Swapping residues in an antibody against a Paenibacillus acetyltransferase

The target is a GNAT family N-acetyltransferase from an unclassified Paenibacillus: MVLCDDRPFAVESFASADTSILIGAEVDNQLIGFMSVRGGSVRRNHHNAYIVIGILRQYQGKGIGAGLFREMDVWARNTEIVRLELTVMTHNEPAVALYIKNGFEIEGTKRKSLVIDSKWVDEYYMSKILKKEKRTEDQILI

The starting antibody Fv, numbered sequentially along each chain: VH: EVQLQESGPSLVKPSQTLSLTCSVTGDSMTVNSWSWIRKFPGNKLEYMGYIFDDGDTNYHPSLKSRISITRDTSKNQYYLQLNSVTTEDTATYYCASFMLVVWGAGTTVTVSS VL: DIVLTQSPATLSVTPGDSVSLSCRASQSVFDLLHWYQQKSHESPRLLIKYASQLDSGIPSRFSGSGSGTDFTLSINSVETEDFGMYFCQQMKKSLYTFGGGTKLEIK

The predicted pose of the binder on its target:
């Protein structure tokens, strides 16, 4: 477990957590960005993880997002995660560009998934498939 | 709100370098990513490449040996350089936002001796 | 790369005619296909997003359909302002690609 106040990069330690992590970015002991990676809770989806990322507006465009993805990639190599996924508003060009730069591809649209300021907003489904060394024993049965 | 405007020479000689500037207002070089597209006389469009908000680039493979996209964040401008041009590079050049939502007006560049 | 093939290359019509333009992708792009209009001396203008959604301010005589690899742009009762070039563009992979275009011209 992370120390109480020491957070740009927290690696959670779990008796039960093997595909979930929270990564924080800090400047001057202030949390300015984060990434939550949540793996599936059952056998059929344990290889899949959903990402939520947030960066304070004044710190956007400064490489924080790329740094969070780099730390996530390092961690994920040592997990059973094969697929990472997220959703993003279709008009959010900066976020979409960040995800594309970090290996995500658009898989489709999630129509009218949000209401913001009394207007419908669409999202993209995006995913990244991780290349893994061969693990043959468990994959054959599923 | 976001506006893009191309500028540069309208005539370039073969073997020279084509250099264009895109001036952006209403958005920041460090927030979004920005693209160059060209349209050939036969109306074929080519997505040439783009520059990320951190300055990294991605180029069309057919242009990788000749293209450079750069930026100046203090001027809120980004640039196209295309080396060793031939008459095949005669086109209307556009700057645009990364996802092609906003386009500049375009500038026609003729490559001729 | 994802290749988009548009047909026909040219469509000559009289105002009031209804037309359909085709775009075929070399691999599935799901619904991630946009249609642009480009009139003479103008930059491209987004008409249809995600195969079938009209962009804001686009007249209802335009419609889009299709998914996967086969897409259609339809113009019901062509108006004189509609003549120009029409391009499809895929959004599935970065380094986006465009179709070769269809020229809509007056007969």
């Amino acid at each position: 477990m992370v120390l109480c106040d020491d957070r740009p990069f927290a690696v959670e330690s779990f008796a039960s957590a093997d595909t979930s992590i929270l990564i924080g970015a800090e400047v001057d002991n202030q949390l300015i960005g984060f990434m939550s990676v949540r793996g599936g809770s059952v056998r059929r989806n344990h290889h899949n993880a959903y990402i939520v990322i947030g960066i304070l507006r004044q710190y956007q465009g400064k490489g924080i997002g790329a740094g969070l993805f780099r730390e996530m990639d390092v961690w994920a190599r040592n997990t059973e995660i094969v697929r990472l996924e997220l959703t993003v508003m279709t008009h959010n060009e900066p976020a979409v560009a960040l995800y594309i730069k970090n290996g995500f591809e658009i898989e489709g649209t999630k129509r009218k998934s949000l209401v913001i300021d009394s207007k419908w907003v669409d999202e993209y489904y995006m995913s990244k498939i991780l290349k893994k060394e061969k693990r043959t024993e468990d994959q054959i049965l599923i | 709100e976001v506006q893009l405007q191309e500028s540069g020479p309208s005539l370039v000689k073969p073997s020279q370098t084509l250099s264009l500037t895109c001036s952006v207002t209403g958005d920041s070089m460090t927030v979004n990513s920005w693209s160059w597209i060209r349209k050939f006389p036969g109306n074929k469009l080519e997505y040439m490449g783009y520059i990320f908000d951190d300055g990294d680039t991605n180029y069309h493979p057919s242009l990788k040996s000749r293209i450079s996209i750069t930026r100046d964040t203090s001027k809120n401008q980004y640039y196209l350089q295309l080396n060793s041009v031939t008459t095949e590079d005669t086109a209307t050049y556009y700057c645009a936002s990364f996802m092609l939502v906003v386009w500049g007006a375009g500038t026609t560049v003729t490559v001729s001796s | 790369d994802i290749v988009l093939t548009q047909s026909p290359a040219t469509l000559s019509v009289t105002p009031g005619d209804s037309v359909s333009l085709s775009c075929r992708a070399s691999q599935s792009v799901f619904d991630l296909l946009h249609w642009y209009q480009q009139k003479s001396h103008e930059s491209p203008r987004l008409l249809i997003k995600y195969a079938s959604q009209l962009d804001s301010g686009i007249p209802s005589r335009f419609s889009g359909s299709g998914s996967g690899t086969d897409f259609t742009l339809s113009i019901n009762s062509v108006e004189t302002e509609d003549f120009g070039m029409y391009f499809c563009q895929q959004m599935k992979k970065s380094l986006y690609t465009f179709g070769g275009g269809t020229k809509l011209e007056i007969k």

All structures and effects on binding here are computed predictions, not measurements.

1. VL F30Y adds a hydroxyl to a ring that rests against target E107. The predicted effect on binding, judged against the starting design, is neutral. Tyrosine keeps the same contact, and its hydroxyl apparently finds nothing useful to do. The starting design remains the incumbent.

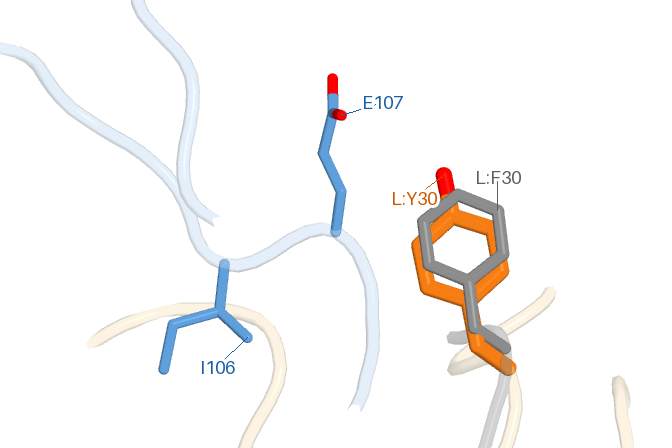
VL F30Y beside target I106 and E107, with the old side chain gray, the new one orange and target residues blue. The close-ups each come from a single predicted structure, whose polar contacts are dashed; a bond that most other predictions lack is treated as absent in the text.

2. VH D53L replaces an aspartate that grazes target G61. The swap is expected to lower affinity and is set aside. The candidate has no reliable pose, so contacts cannot explain the loss; the loop may need a small polar residue here.

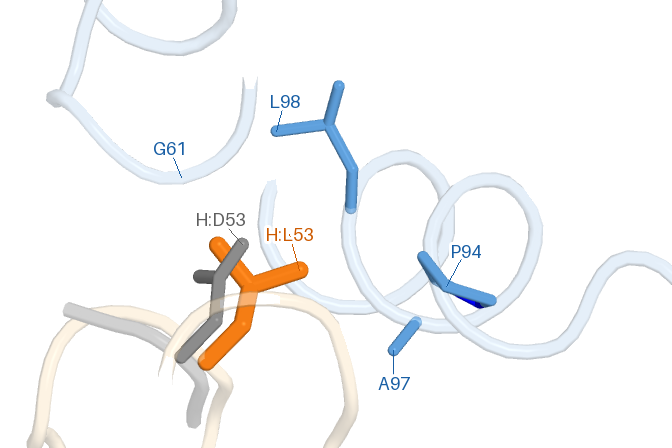
VH D53L with target G61, P94, A97 and L98.

3. VH S33A, at a serine just within reach of target A97, comes with VL F30Y, against target E107. This candidate is predicted to bind better and becomes the incumbent. Both new residues keep the old contacts, while VH V101 gains packing against target E93 and VL S94 eases away from target I100. Since VL F30Y alone is neutral, the alanine probably matters, by itself or with the tyrosine, though its own contacts do not show why.

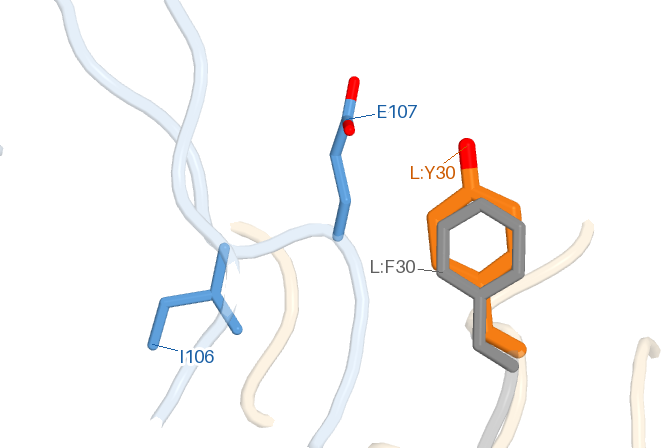
VL F30Y near target I106 and E107.

4. VL L32V shortens a side chain lying on target I106 and G108. With it come VL S52D, at the fringe of target R111, and VL M91I, which alters a faint contact with target I106 and Y124. Modelled binding is stronger, and all three swaps carry forward. VL D52 forms a salt bridge with R111, and VL V32 and I91 both pack against Y124. VL D31 gains a hydrogen bond to the target T109 backbone and VL Y50 meets target D122, although VL Y50 loses its hydrogen bond to Y124 and VH M99 its packing there. Charge pairing and a snugger fit of branched side chains are plausible causes, but no swap can be singled out.

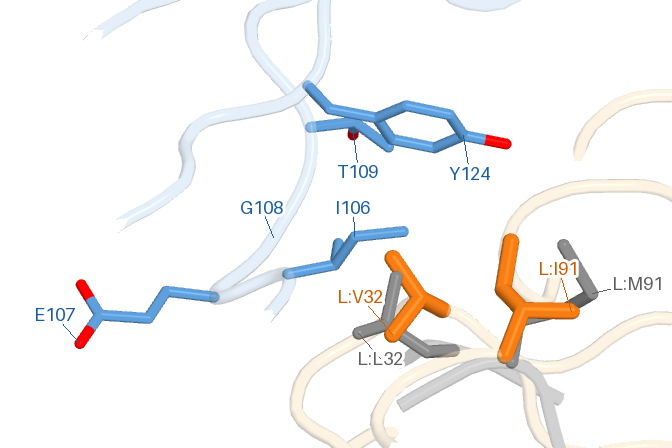
VL L32V and M91I with target I106, G108, T109 and Y124.

5. VH V31S and VL S94I change residues that brush target P94 and I100, respectively, while VH M99L changes one packed against target E93 and V96. The computed effect on binding is neutral, so the incumbent stays. VL I94 now presses on I100 and VH F52 reaches target L98. VH L99 keeps its backbone hydrogen bond to E93 but loses V96, and VH V101 slips off E93. The gains and losses may cancel.

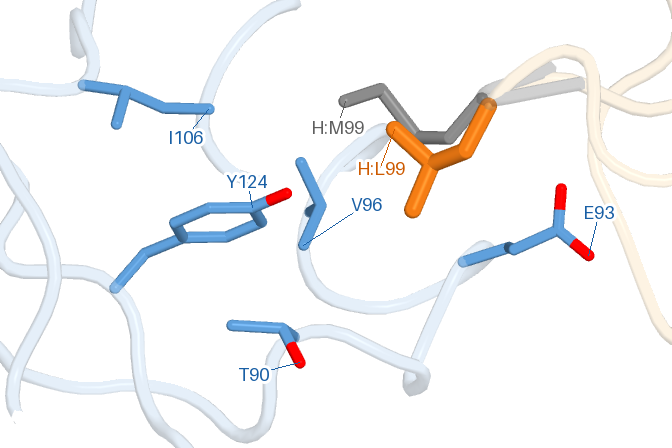
VH M99L among target E93, V96 and Y124.

6. VH D54M removes a salt-bridge partner of target K101, VH F98M takes a ring off target V96, A97 and I100, and VL Y30N takes another off target E107. Together they are expected to lower affinity and are not kept. VH M54 only skims K101 and target G61, and VH M98 loses V96. Hydrogen bonds to target E93 disappear from VH positions 32, 97, 98 and 99. These losses along the target helix probably outweigh the new hydrogen bonds from VL N30 to the E107 backbone and from VL Y50 to target Y124.

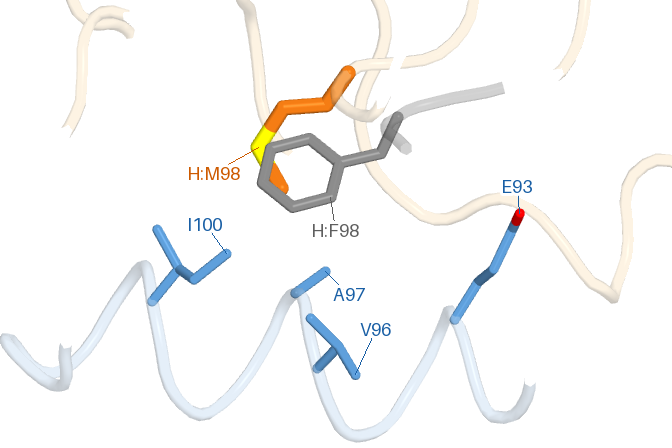
VH F98M with target E93, V96, A97 and I100.

7. VH A33H enlarges a residue that scarcely reaches target A97, and VL Y30K puts a positive charge where the ring meets target E107. This candidate is dropped, with far worse predicted binding. VL K30 touches E107 without forming a salt bridge. VH H33 lies against target P94 and A97, but VH N32 and S97 lose their hydrogen bonds to target E93, and VH F98 leaves target V96. The histidine may be crowding the helix away from its other partners.

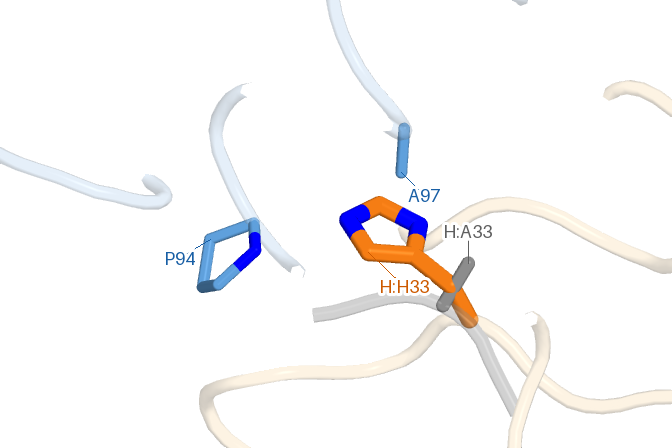
VH A33H beside target P94 and A97.

8. VH T30V changes a threonine lightly touching target G61, and VL D52N neutralizes the aspartate paired with target R111. Predicted binding is about the same, and the incumbent holds. VL N52 still reaches R111, now by a hydrogen bond, and VH V30 settles on target P94. That packing may offset the loss of the salt bridge and of the hydrogen bonds from VH N32 and S97 to target E93.

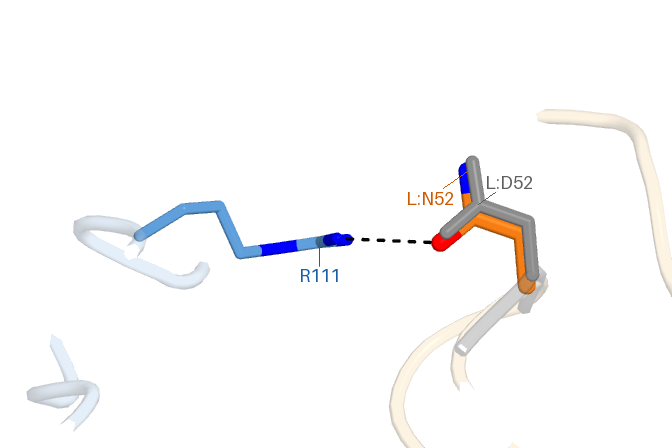
VL D52N beside target R111.

9. VH F52W enlarges the ring on target A97 and K101, VH D56N removes a charge paired with K101, and VL I91R replaces a side chain resting on target Y124. The predicted effect is a large reduction in binding, so none is adopted. No dependable pose emerges. Burying arginine in a nonpolar spot could be costly, as could disturbing the partners of K101.

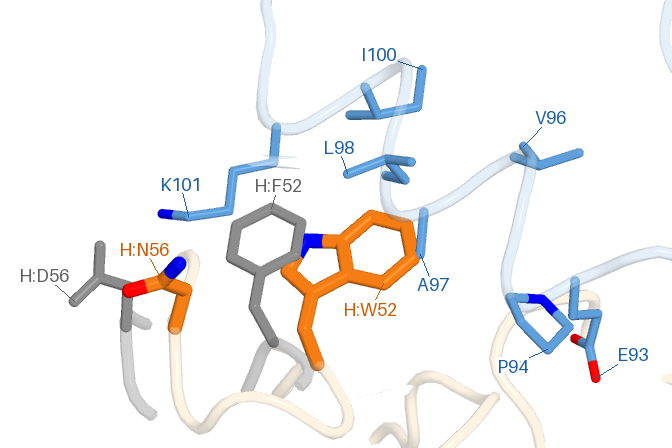
VH F52W and D56N laid onto the incumbent's pose, with target residues including A97, I100 and K101.

10. VH T30D sits at the edge of target G61, VL K49D reverses a framework charge with no steady target contact, and VL I91F puts a ring where isoleucine meets target Y124. The swaps are expected to lower affinity sharply and are discarded. The new contacts are uncertain. Phenylalanine, like arginine, may be too large for VL position 91, but either new aspartate could also be responsible.

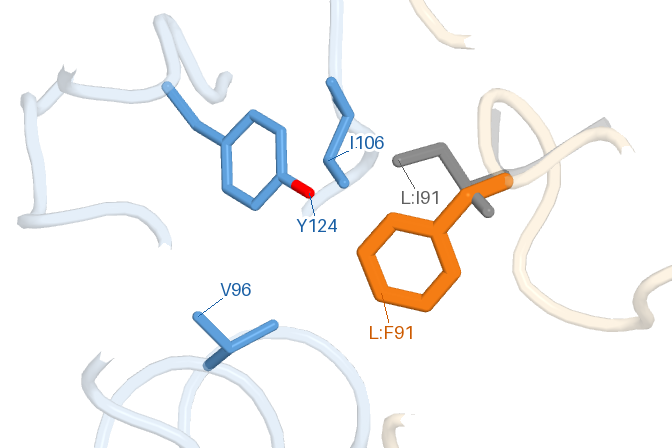
VL I91F with target V96, I106 and Y124.

11. VH N32T alters a residue that hydrogen-bonds to target E93 and leans on P94. VL V32E charges a position facing target I106, G108 and Y124, and VL S94P replaces a serine grazing target I100. The candidate is modelled as a far poorer binder and is dropped. It cannot be placed with confidence, which leaves the cause open: a carboxylate on a largely nonpolar patch is one suspect, and a loop constrained by proline is another.

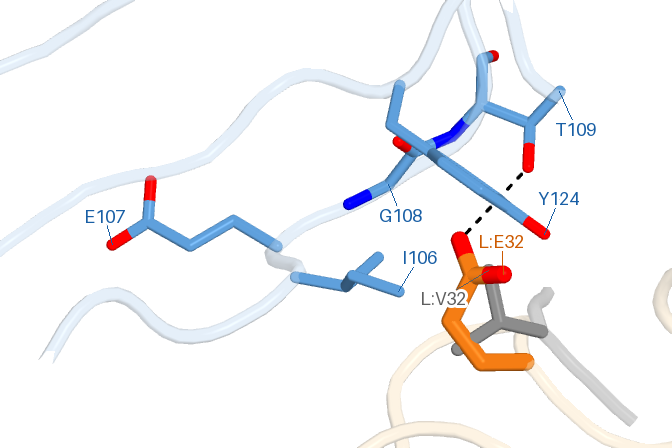
VL V32E with target I106, G108 and Y124.

12. VL K92L replaces a lysine in only glancing contact with target E105 and I106. Computed binding is much weaker, so the lysine stays. There is no trustworthy pose to inspect. The positive charge may complement the nearby acidic surface, or the lysine may help shape its loop.

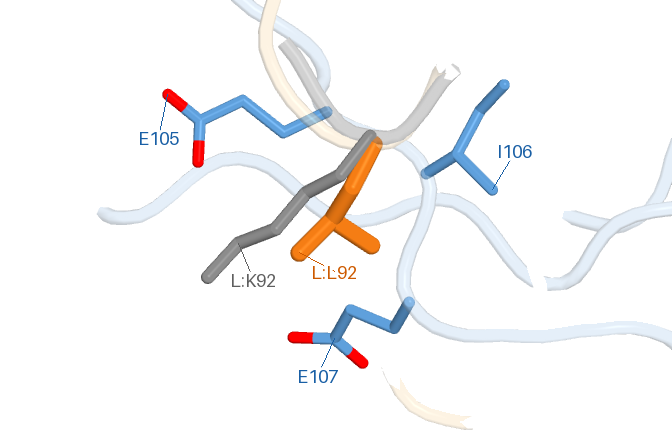
VL K92L near target E105, I106 and E107.

13. VL K92W puts a broad aromatic ring in place of that same lysine, beside target E105 and I106. The expected effect, judged against the incumbent, is a steep reduction in binding, and the swap is rejected. The pose is again unresolved. Two differently shaped hydrophobic residues fare alike, suggesting that lysine's charge or flexibility matters more than its sparse contacts imply.

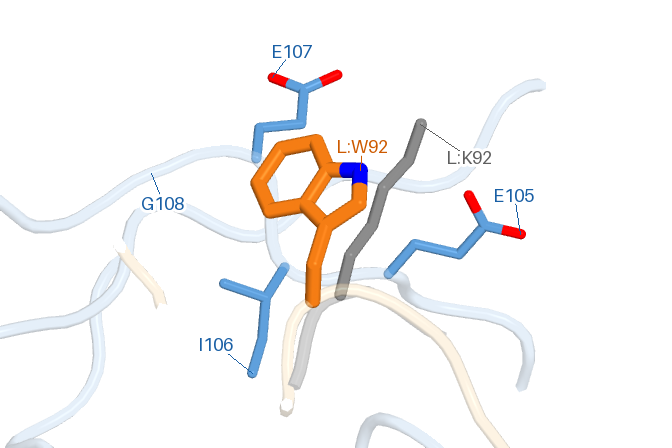
VL K92W near target E105, I106, E107 and G108.

14. VH D56E lengthens an acid paired with target K101, and VL K93R changes a base that just reaches target E105. The pair is expected to leave affinity about intact and is not carried forward. VH E56 preserves the packing and salt bridge, and VL R93 adds a salt bridge to E105. Such a bridge may only repay the cost of drawing its charges away from water.

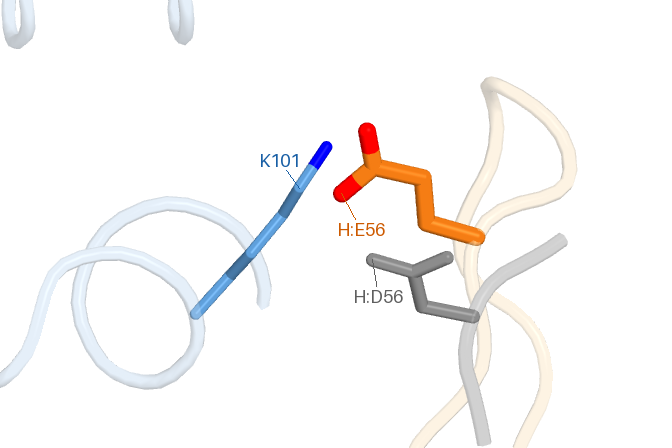
VH D56E beside target K101.

15. VL V32A trims the side chain on target I106, G108 and Y124, VL D52S removes the acid paired with target R111, and VL S94T adds a methyl near target I100. This candidate is predicted to bind far worse and is dropped. No reliable contacts are available, but giving up both nonpolar packing and a charge pair is a reasonable explanation.

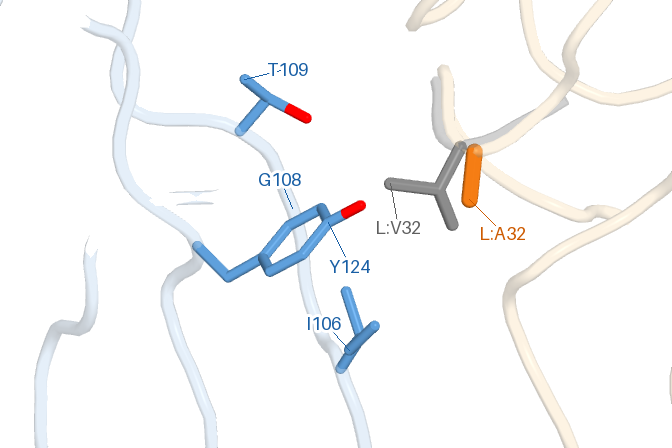
VL V32A with target I106, G108, T109 and Y124.

16. VH V101Y enlarges a CDR-H3 residue that rests on target E93. Predicted binding is stronger, and the candidate becomes the incumbent. Tyrosine keeps the E93 contact, packs against target H91 and hydrogen-bonds to the backbone of target T90. The swap stands alone, so it earns the credit, probably because its ring and hydroxyl reach a target loop too distant for valine.

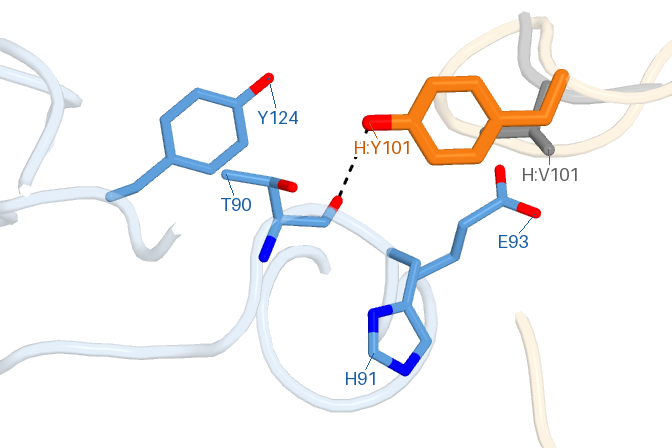
VH V101Y with target T90, H91, E93 and Y124.

17. VH M99L, now by itself, replaces the methionine lying against target E93 and V96. The modelled effect on binding is neutral, and methionine stays. Leucine retains both contacts and the backbone hydrogen bond to E93, so either nonpolar side chain seems to serve.

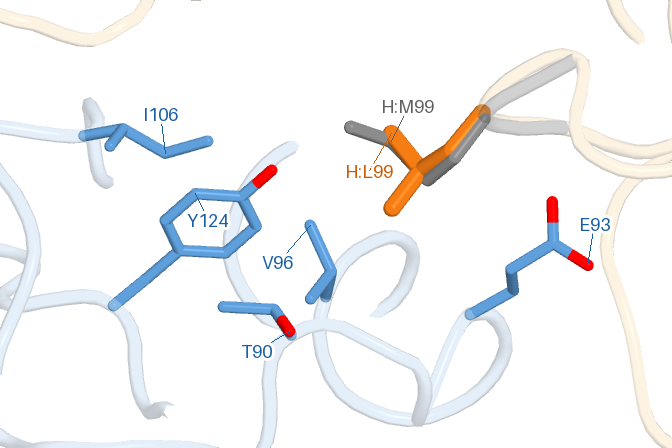
VH M99L with target T90, E93, V96 and Y124.

The best design overall carries VH S33A and V101Y with VL F30Y, L32V, S52D and M91I. It is predicted to bind far better than the start, with moderate confidence in the modelled interface.

Its sequence: VH: EVQLQESGPSLVKPSQTLSLTCSVTGDSMTVNAWSWIRKFPGNKLEYMGYIFDDGDTNYHPSLKSRISITRDTSKNQYYLQLNSVTTEDTATYYCASFMLYVWGAGTTVTVSS VL: DIVLTQSPATLSVTPGDSVSLSCRASQSVYDVLHWYQQKSHESPRLLIKYADQLDSGIPSRFSGSGSGTDFTLSINSVETEDFGMYFCQQIKKSLYTFGGGTKLEIK

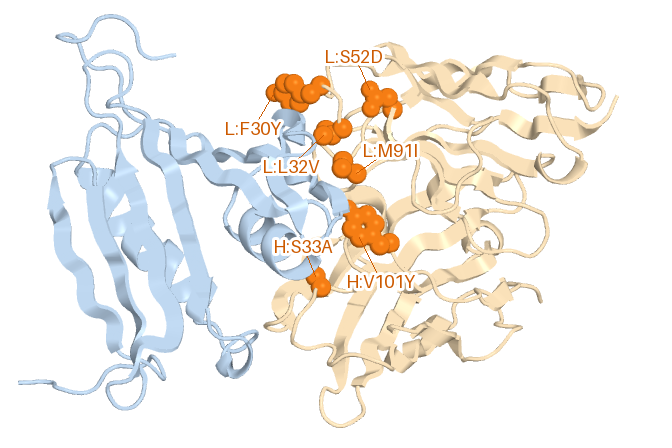
The whole final complex, with the target pale blue, the binder pale orange and side chains that differ from the start as orange spheres.

Along the target helix from E93 to K101, the predictions favor phenylalanines at VH 52 and 98 for packing, acids at VH 54 and 56 for K101, and CDR-H3 backbone hydrogen bonds to E93. They also favor a small residue at VH 33, aspartate over leucine at VH 53, and tyrosine at VH 101 to reach target T90 and H91. VH 99 accepts methionine or leucine.

On the target strands bearing I106, G108 and Y124, they favor compact, branched nonpolar residues at VL 32 and 91, alongside VL Y50. VL 52 suits a partner for target R111, such as aspartate, VL 92 is best left as lysine, and VL 30 takes phenylalanine or tyrosine.

The clearest predicted liabilities are hydrophobic swaps at VL 92 and VH 53. Combined swaps also warn, less directly, against bulk at VH 33 or VL 91, charging or shrinking VL 32, and stripping the acids around target K101.